Interviewer: The target is a tRNA-specific adenosine deaminase from Verrucomicrobiota.

Target sequence: MQTTRKPAPECPFEKRFPSQLLRDDTFFMTLAYNQAIDAWRRGEVPVGAVIEREGEIVALAHNTVENSRDPTAHAELLAITQAARALGDWRLEGCTLYVTKEPCPMCSGAVLMSRLKRVCYAVRDPKMGCLGGASDLNAIPTINHHLEISAGEIMEEDCRVLLQTFFRLKR

Starting nanobody, numbered sequentially like the target: EVQLVESGGGLVQAGESLRLSCAASGSTYRITNEGWYRQPPGKQREGVAAIVVNGLLLYAESVKGRFAISKANAKNTVYLQMNSLRPEDTAVYYCKVYVRRNTYWGQGTQVTVSS

Folding the sequences together gives this model.
């Protein structure tokens, strides 16, 4: 008997249902966490993203690199595209991106180009993160737009365990 | 301009059901983030239920399992089915939608639940 590909491990984590009474940072990051669980269940690296504007959710996305055969199909990039279509404008002024893992070089650039007001990420990435981890594209002095960045204050441990468990089980 | 017309409110006894409707007109763009909010007597307006992008349904903890939000796209109408009503559900209920960068609210409909 011969197998050509190891199936994705079953996700041991469950989605969470945040209270709607207060749409704070924890509310939106919980939705991003749930998107990361959807990614896991579809055999993807469990990264999820949410974009909001004035309390309204304008994007919900997760990583789809494997299923789309597209190396750029990251949660952040997909969320930016969704938000722009929903708002009818490529400029995401007044929006906050919540993402379970620090954006990579590609996504950090996309976030800056989109003119997002703020990025909140849960897990710092010292190897590939470009909003404070390995590098900080937001600190380039000549760019015309700068982000507010919130790093590691909301659901950091939950999102870290999710990512670490995924890679441990996939080995 | 987007216009929202709410209906279906009224006076009911505890344990009974009501169905609220909110018909939207006047938009050439897709309506999103359809939601129901309520303002109980003497309290601030609070979220009850919403349909957000990609069809995800959100509910306030106090109404989970009793209320159901839905929509009929062909009629541009959003609904709130309210079962097992309790006196604490008494409030003015508002429909809300989001179109592009603008939020639109209905006029509100009174729901009163007596013991």
């Amino acid at each position: 008997m011969q197998t050509t590909r190891k199936p994705a491990p079953e996700c041991p984590f469950e989605k969470r249902f945040p209270s709607q009474l207060l749409r704070d940072d924890t509310f939106f990051m919980t939705l991003a966490y749930n998107q990361a669980i959807d990614a896991w269940r579809r055999g993807e690296v469990p990264v999820g993203a949410v974009i909001e504007r004035e309390g309204e959710i304008v994007a919900l996305a997760h990583n789809t690199v494997e299923n789309s055969r597209d190396p750029t199909a990251h949660a952040e990039l997909l969320a930016i595209t969704q938000a722009a279509r929903a708002l009818g404008d490529w400029r995401l002024e007044g929006c906050t991106l919540y993402v379970t893992k620090e954006p990579c070089p590609m996504c950090s650039g996309a976030v800056l180009m989109s003119r997002l007001k703020r990025v909140c990420y849960a897990v710092r990435d010292p190897k590939m993160g470009c909003l404070g981890g390995a590098s900080d594209l937001n600190a380039i002095p000549t760019i015309n737009h700068h982000l507010e960045i919130s790093a590691g204050e909301i659901m950091e441990e939950d999102c870290r365990v999710l990512l670490q468990t995924f890679f441990r089980l996939k080995r | 301009e987007v216009q929202l017309v709410e209906s279906g409110g009224g006076l009911v006894q505890a344990g009974e059901s009501l169905r609220l409707s909110c018909a939207a007109s006047g938009s050439t763009y897709r309506i999103t983030n359809e939601g129901w909010y309520r303002q109980p007597p003497g309290k601030q307006r609070e979220g009850v239920a919403a349909i957000v992008v990609n069809g995800l349904l959100l509910y306030a903890e106090s109404v989970k399992g009793r209320f159901a939000i839905s929509k009929a796209n062909a009629k541009n109408t959003v609904y709130l089915q309210m079962n097992s009503l309790r006196p604490e559900d008494t409030a003015v209920y508002y429909c809300k939608v989001y179109v592009r960068r603008n939020t639109y609210w209905g006029q509100g409909t009174q729901v009163t639940v007596s013991s």

Designer: All structures and binding changes here are a model's predictions, not experimental observations.

Interviewer: The first trial combines V53L, N54L and Y98K. Is that predicted to be beneficial, detrimental or neutral?

Designer: Highly detrimental. In the starting binder's CDR2, V53 rests on target V58, A59 and L60, and N54 grazes L60. In CDR3, Y98 hydrogen-bonds to target R53 and lies against E56 and L87. The variant has no reliable pose. Lysine may be repelled by target R53, but the substitutions cannot be judged separately.

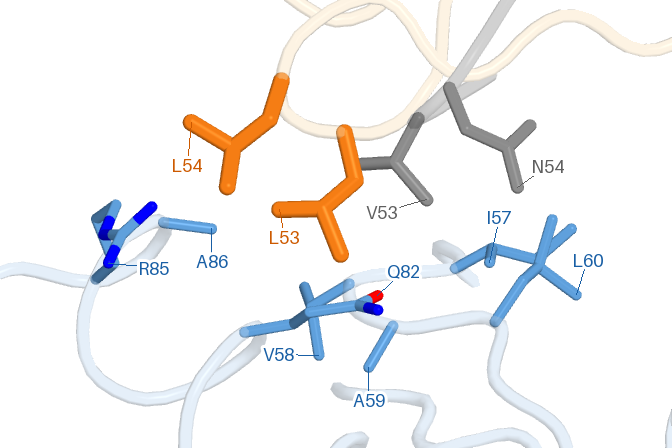
V53L and N54L near target V58, A59 and L60, with old side chains gray, new ones orange and target residues blue. Throughout, dashed lines are the polar contacts of just the one model drawn; the text counts only contacts that most of the models share.

Interviewer: Rate V52F with R100N: does the model say it helps, hurts or is neutral?

Designer: It hurts badly. Binder V52 in CDR2 sits against target I57, and R100 in CDR3 against G88. Afterward the model cannot place the binder with confidence. A phenyl ring may crowd a spot that suits valine, or asparagine may be too short to replace arginine.

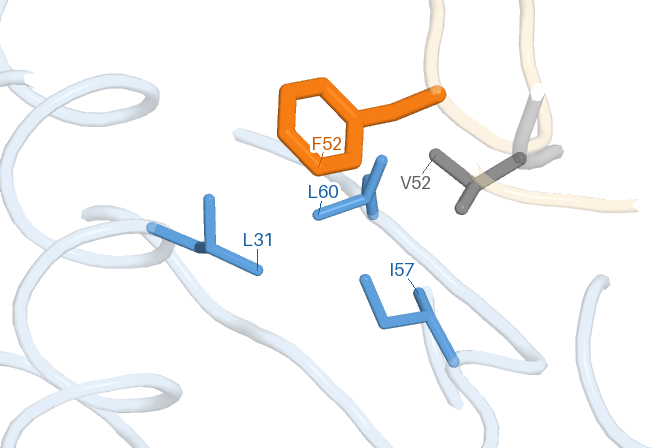
V52F with target L31, I57 and L60.

Interviewer: Is predicted binding enhanced by V53W with Y59H?

Designer: No, greatly diminished. Tryptophan puts a large double ring where valine meets target V58 through L60, while histidine replaces a CDR2 tyrosine that only brushes target Q20. Crowding at 53 is plausible, but no dependable complex emerges to show it.

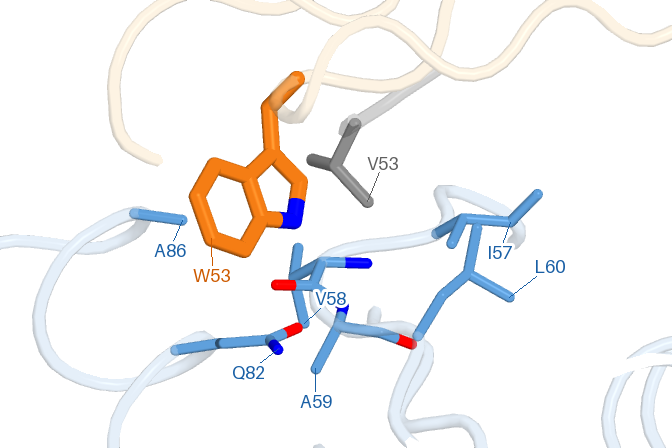
V53W with target I57 through L60, Q82 and A86.

Interviewer: Is V53P with N54Q a predicted gain or loss?

Designer: Seemingly a large gain, and it becomes the parent. Binder P53 leans on target I57 in place of valine's contacts with V58 through L60. Where asparagine hardly reached target L60, Q54 lies against it and hydrogen-bonds to its backbone and to Q35. Binder L56 loses its own contact with L60. Glutamine's extra methylene probably brings the amide within reach, and proline may steady the loop, though neither is tested alone.

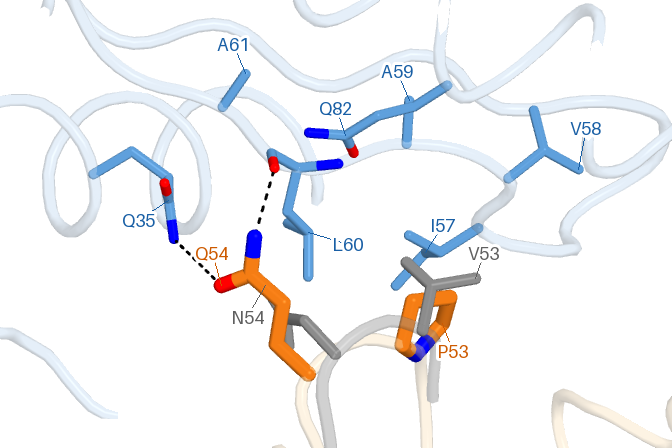
V53P and N54Q with target Q35, I57 and L60 among their neighbors.

Interviewer: With Y59P and Y98R, would the modelled binder lose grip?

Designer: Yes, its grip would loosen sharply, leaving no trustworthy pose. In the new parent, binder Y59 makes a backbone-to-backbone hydrogen bond with target Q20. Proline restricts the backbone and lacks an amide hydrogen, so it could upset that pairing. Arginine at 98 also swaps a hydrogen-bond partner of target R53 for a like charge.

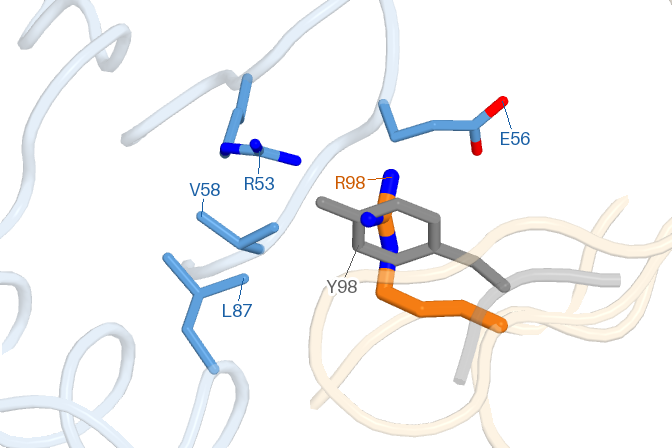
Y98R with target R53, E56, V58 and L87.

Interviewer: Which label does the prediction give P53R with L58T?

Designer: Strongly detrimental. The parent's P53 touches target I57, and its L58, also in CDR2, meets target F27. Both are nonpolar pairings, which a long charged arginine and a small polar threonine would probably serve poorly. The variant's placement is too uncertain to tell.

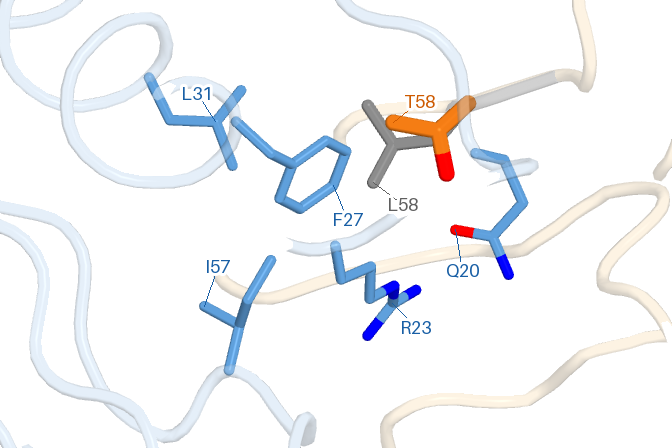
L58T superimposed on the parent's pose, near target F27, L31 and I57.

Interviewer: Is Q54V with Y98Q expected to help or hurt?

Designer: It hurts a great deal. Binder V54 still touches target L60, but its side chain cannot hydrogen-bond, and the bonds to Q35 and the L60 backbone vanish. Q98 keeps contact with target E56 while losing R53 and L87. Binder L56 regains target L60, and N33 slips off E56. This suggests that retaining some packing cannot make up for the missing hydrogen bonds and ring.

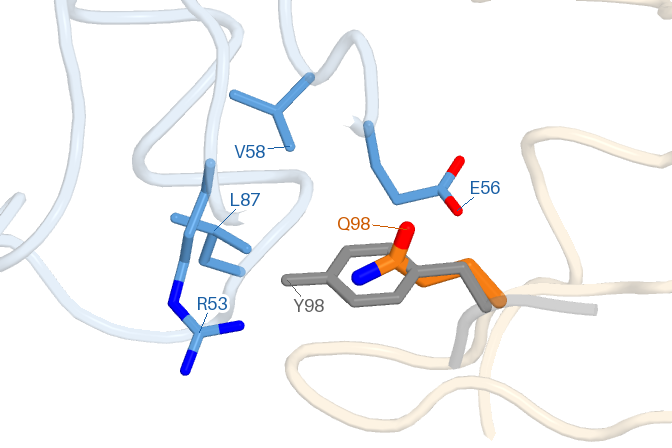
Y98Q with target R53, E56, V58 and L87.

Interviewer: Does L58Y with R101H enhance computed binding?

Designer: No, it is much diminished, with no credible pose. The parent's R101 in CDR3 forms a salt bridge with target D89, hydrogen-bonds to the R91 backbone and lies along R53 and L87. Its own backbone bonds to R53, despite their like charges. Histidine, shorter and mostly neutral, is unlikely to span all this. Tyrosine at 58 may also be too bulky beside target F27.

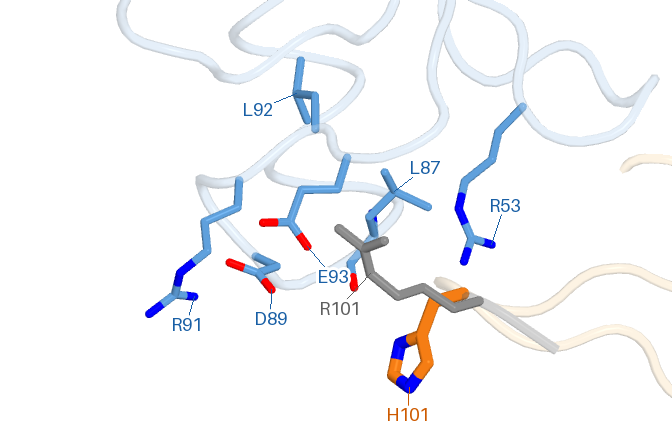
R101H with target R53, L87, D89 and R91 among its neighbors.

Interviewer: Does the model see Q54R with L58R as a gain or a loss?

Designer: Seemingly a heavy loss. Binder 54 gives up the amide that links target Q35 and L60, and 58 gives up the leucine against F27. Added positive charge may sit badly on this largely nonpolar patch, but the new contacts cannot be established.

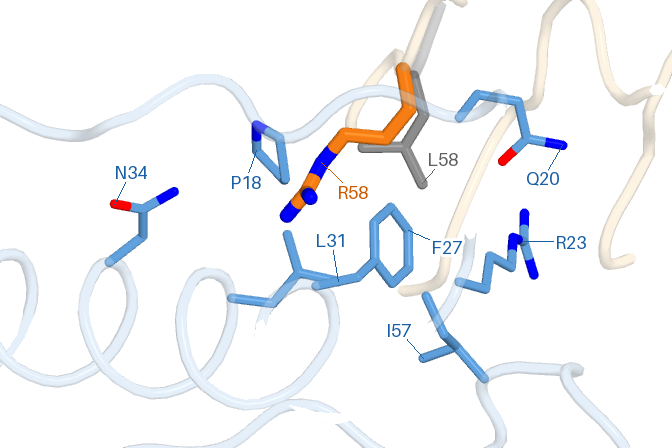
L58R superimposed on the parent's pose, near target R23, F27 and L31.

Interviewer: Would N33K, Y98K and R101Y loosen the predicted grip?

Designer: Yes, severely, and no convincing complex forms. Binder N33 in CDR1 touches target E56 and hydrogen-bonds to the I57 backbone, a close-range job that lysine may be too long for. The variant also removes the ring at 98 and the charge that pairs with target D89, so any of these could be responsible.

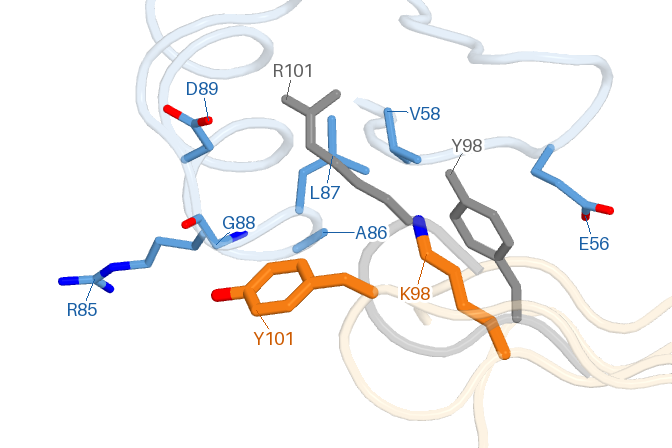
R101Y and Y98K superimposed on the parent's pose, near target E56, L87 and D89.

Interviewer: Is V99I with T103S computed to be beneficial, detrimental or neutral?

Designer: Beneficial, and it is carried forward as the parent. Both lie in CDR3. Neither valine nor isoleucine at 99 holds a steady target contact, and serine at 103 skims target E56 just as threonine does. Binder R100, however, gains a hydrogen bond to the target G88 backbone. A subtle adjustment of the loop could explain that, but the evidence is indirect.

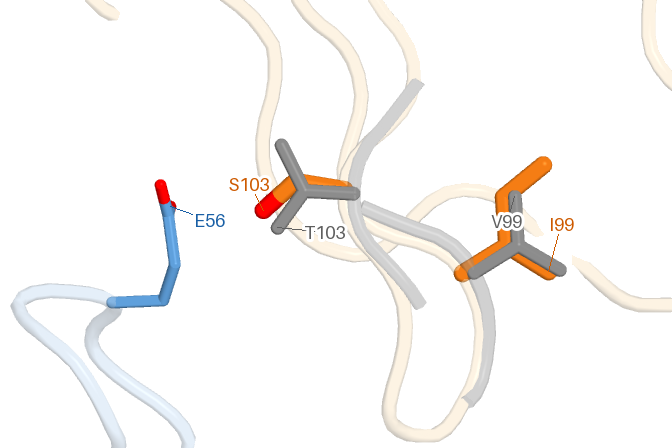
T103S and V99I with target E56.

Interviewer: How does the model rate Y98W, R100L and S103D?

Designer: They hurt considerably, and the pose becomes unreliable. The parent's Y98 bonds to target R53 and covers E56, V58 and L87; tryptophan stays aromatic but is larger and has no hydroxyl. Leucine's side chain cannot replace R100's hydrogen bonds to the target L87 and G88 backbone. Aspartate at 103 may also repel target E56.

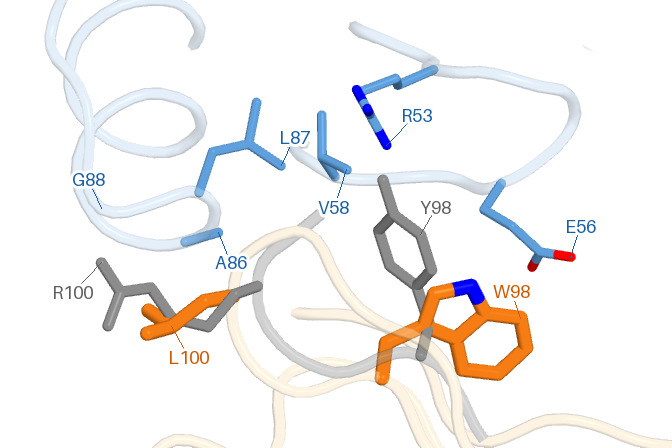
Y98W and R100L with target R53, E56, V58 and A86 through G88.

Interviewer: Is modelled binding enhanced by R30G, G55D and N102D?

Designer: Yes, enhanced, making this the parent. These positions, in CDR1, CDR2 and CDR3 respectively, have no lasting target contact before or after. Binder N33 picks up target I57, while Y98 loses L87 and R100 loses its bond to G88. The contacts do not explain the gain. The binder's more negative charge or altered loop flexibility might contribute.

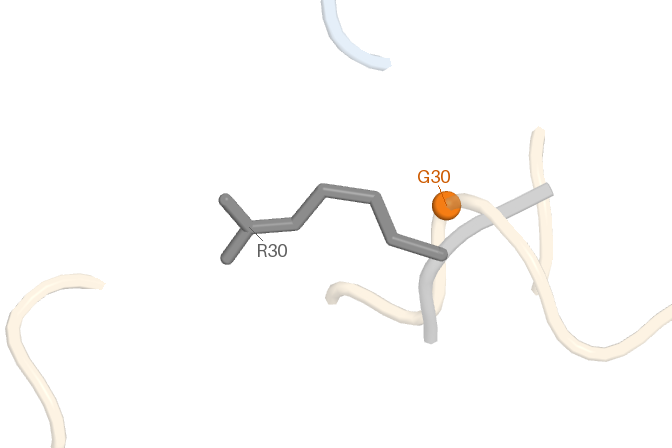
R30G, with no target residue close enough to be drawn.

Interviewer: Are P53Q, L58V and Y98W an expected gain or loss?

Designer: Seemingly a major loss, with no secure placement. Glutamine replaces the rigid, nonpolar proline on target I57, valine shortens the reach toward F27, and tryptophan again removes the hydroxyl available to target R53. Even staying hydrophobic at 58 and aromatic at 98 is not enough in this combination.

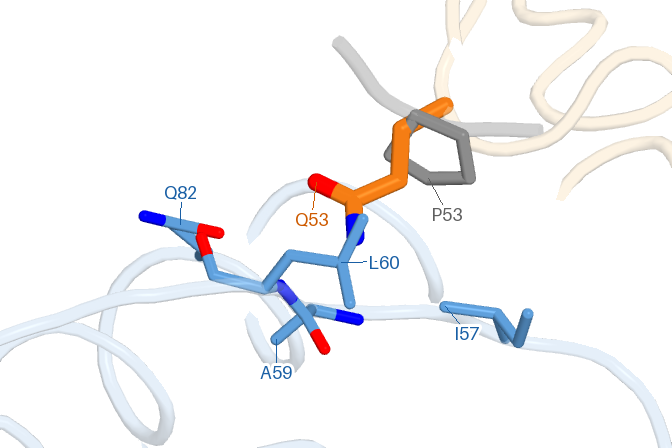
P53Q superimposed on the parent's pose, with target I57, A59, L60 and Q82.

Interviewer: Would Y59G with R100I lose grip in the model?

Designer: Yes, by a wide margin. Binder G59 loses the backbone bond to target Q20 and only grazes P18 and L21. I100 has no steady contact, where arginine brushes target R85 through G88. Binder L58 gains target L31, but framework E46 leaves L21, and Q54 loses its Q35 bond and its packing on L60. Glycine's flexibility may unsettle CDR2, which would mean a side chain can matter even where the backbone makes the bond.

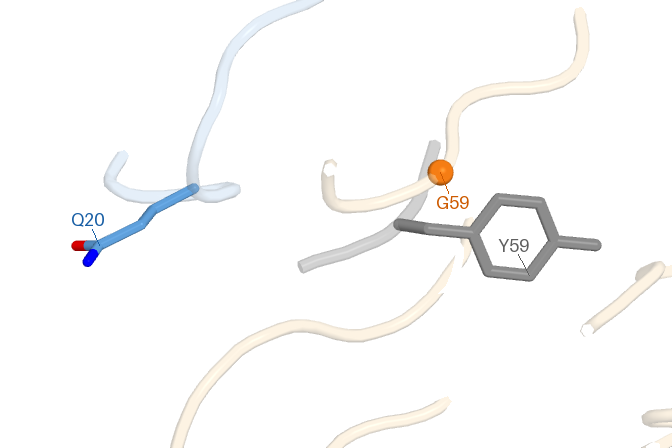
Y59G with target Q20.

Interviewer: What is the predicted label for N33S with R100Y?

Designer: Very detrimental. The parent's N33 nestles against target E56 and I57 and bonds to the I57 backbone, which serine may be too short to reach. Tyrosine puts a stiff ring where R100 lightly touches the target. Without a dependable pose, the cause stays open.

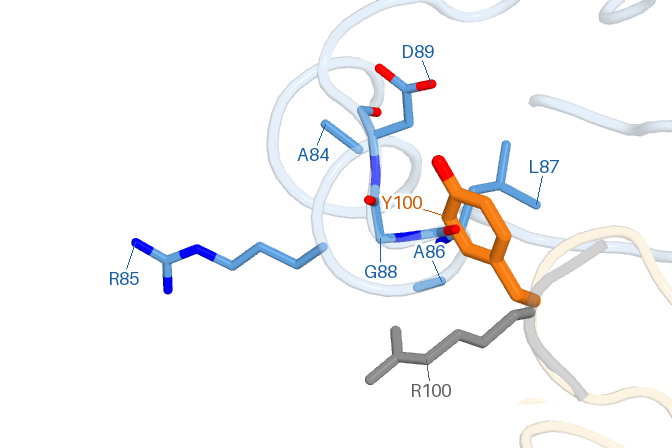
R100Y superimposed on the parent's pose, with target A84 through D89.

Interviewer: Does P53A with Y98L help or hurt, as modelled?

Designer: It hurts substantially. Binder A53 leaves target I57 and just skims L60 and Q82. L98 keeps target E56 but loses V58 and the hydrogen bond to R53. Binder N33 stops packing on E56 and I57, and Q54 loses Q35, though L58 gains L31. Hydrophobicity alone seems insufficient, with proline's shape and tyrosine's polar tip both possible contributors.

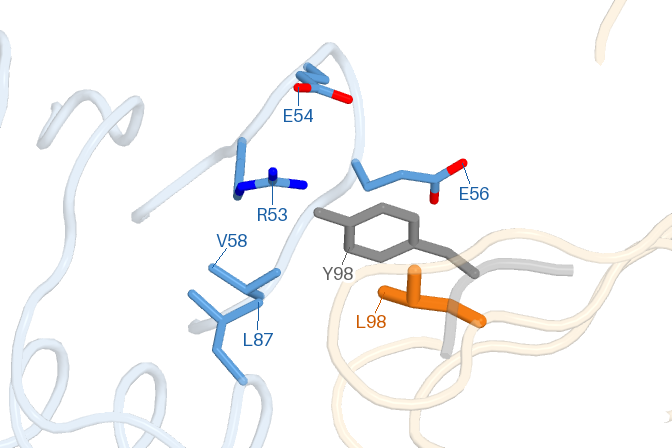
Y98L with target R53, E54, E56, V58 and L87.

Interviewer: Does N33Y with Y59P enhance predicted binding?

Designer: No, it is far weaker, and the model finds no pose it can trust. Tyrosine may be too large for N33's place against target E56 and I57, and proline again threatens the backbone pairing with target Q20.

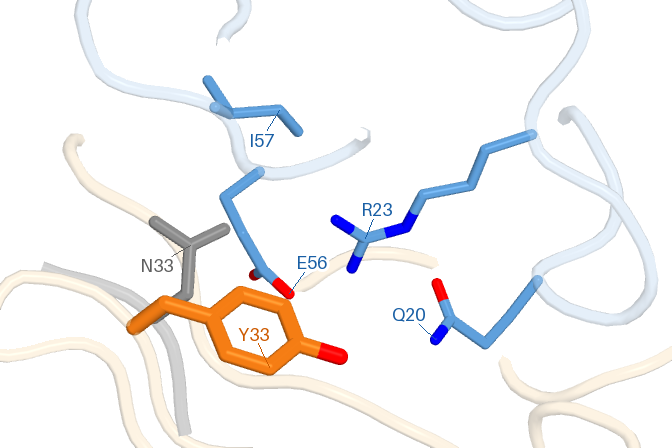
N33Y superimposed on the parent's pose, with target Q20, R23, E56 and I57.

Interviewer: Which design is best overall?

Designer: The parent carrying V53P, N54Q, V99I, T103S, R30G, G55D and N102D. It is predicted to bind far better than the start, with a confidently modelled interface.

Final sequence: EVQLVESGGGLVQAGESLRLSCAASGSTYGITNEGWYRQPPGKQREGVAAIVPQDLLLYAESVKGRFAISKANAKNTVYLQMNSLRPEDTAVYYCKVYIRRDSYWGQGTQVTVSS

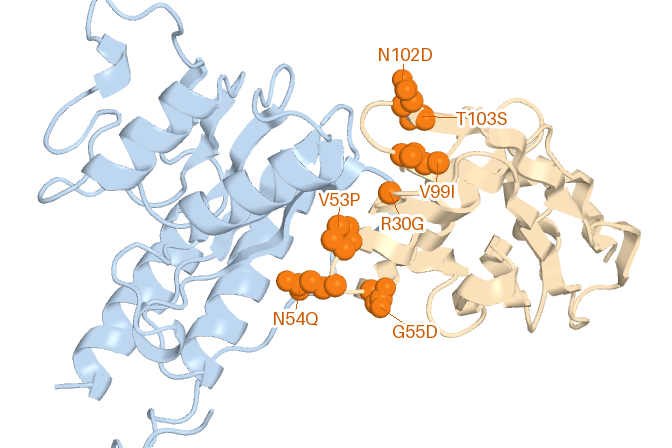
The final complex, with the target pale blue, the binder pale orange and side chains that differ from the start as orange spheres.

Interviewer: What does this target want from a binder?

Designer: The predictions favor compact nonpolar side chains on its hydrophobic surface: binder V52 and P53 on target I57, and L58 on F27. Around them go well-placed amides, with N33 bonding to the target I57 backbone and Q54 to Q35 and the L60 backbone. Binder Y59, A60, E61 and E46 hold the target loop from S19 to L21.

In CDR3, they favor tyrosine at 98, between target R53, E56 and V58, and long positive side chains at 96 and 101 for salt bridges to target E56 and D89. Arginine at 100 is worth keeping despite its light contact, since every variant replacing it fares worse.

They disfavor bulky rings at 33, 52 and 53, positive charge at 53, 54 and 58, proline or glycine at 59, and every tested replacement of Y98. All substitutions come in groups, so these preferences are inferences. Beyond P53 and Q54, the predicted gains come from positions with little or no target contact, leaving the central side chains in place.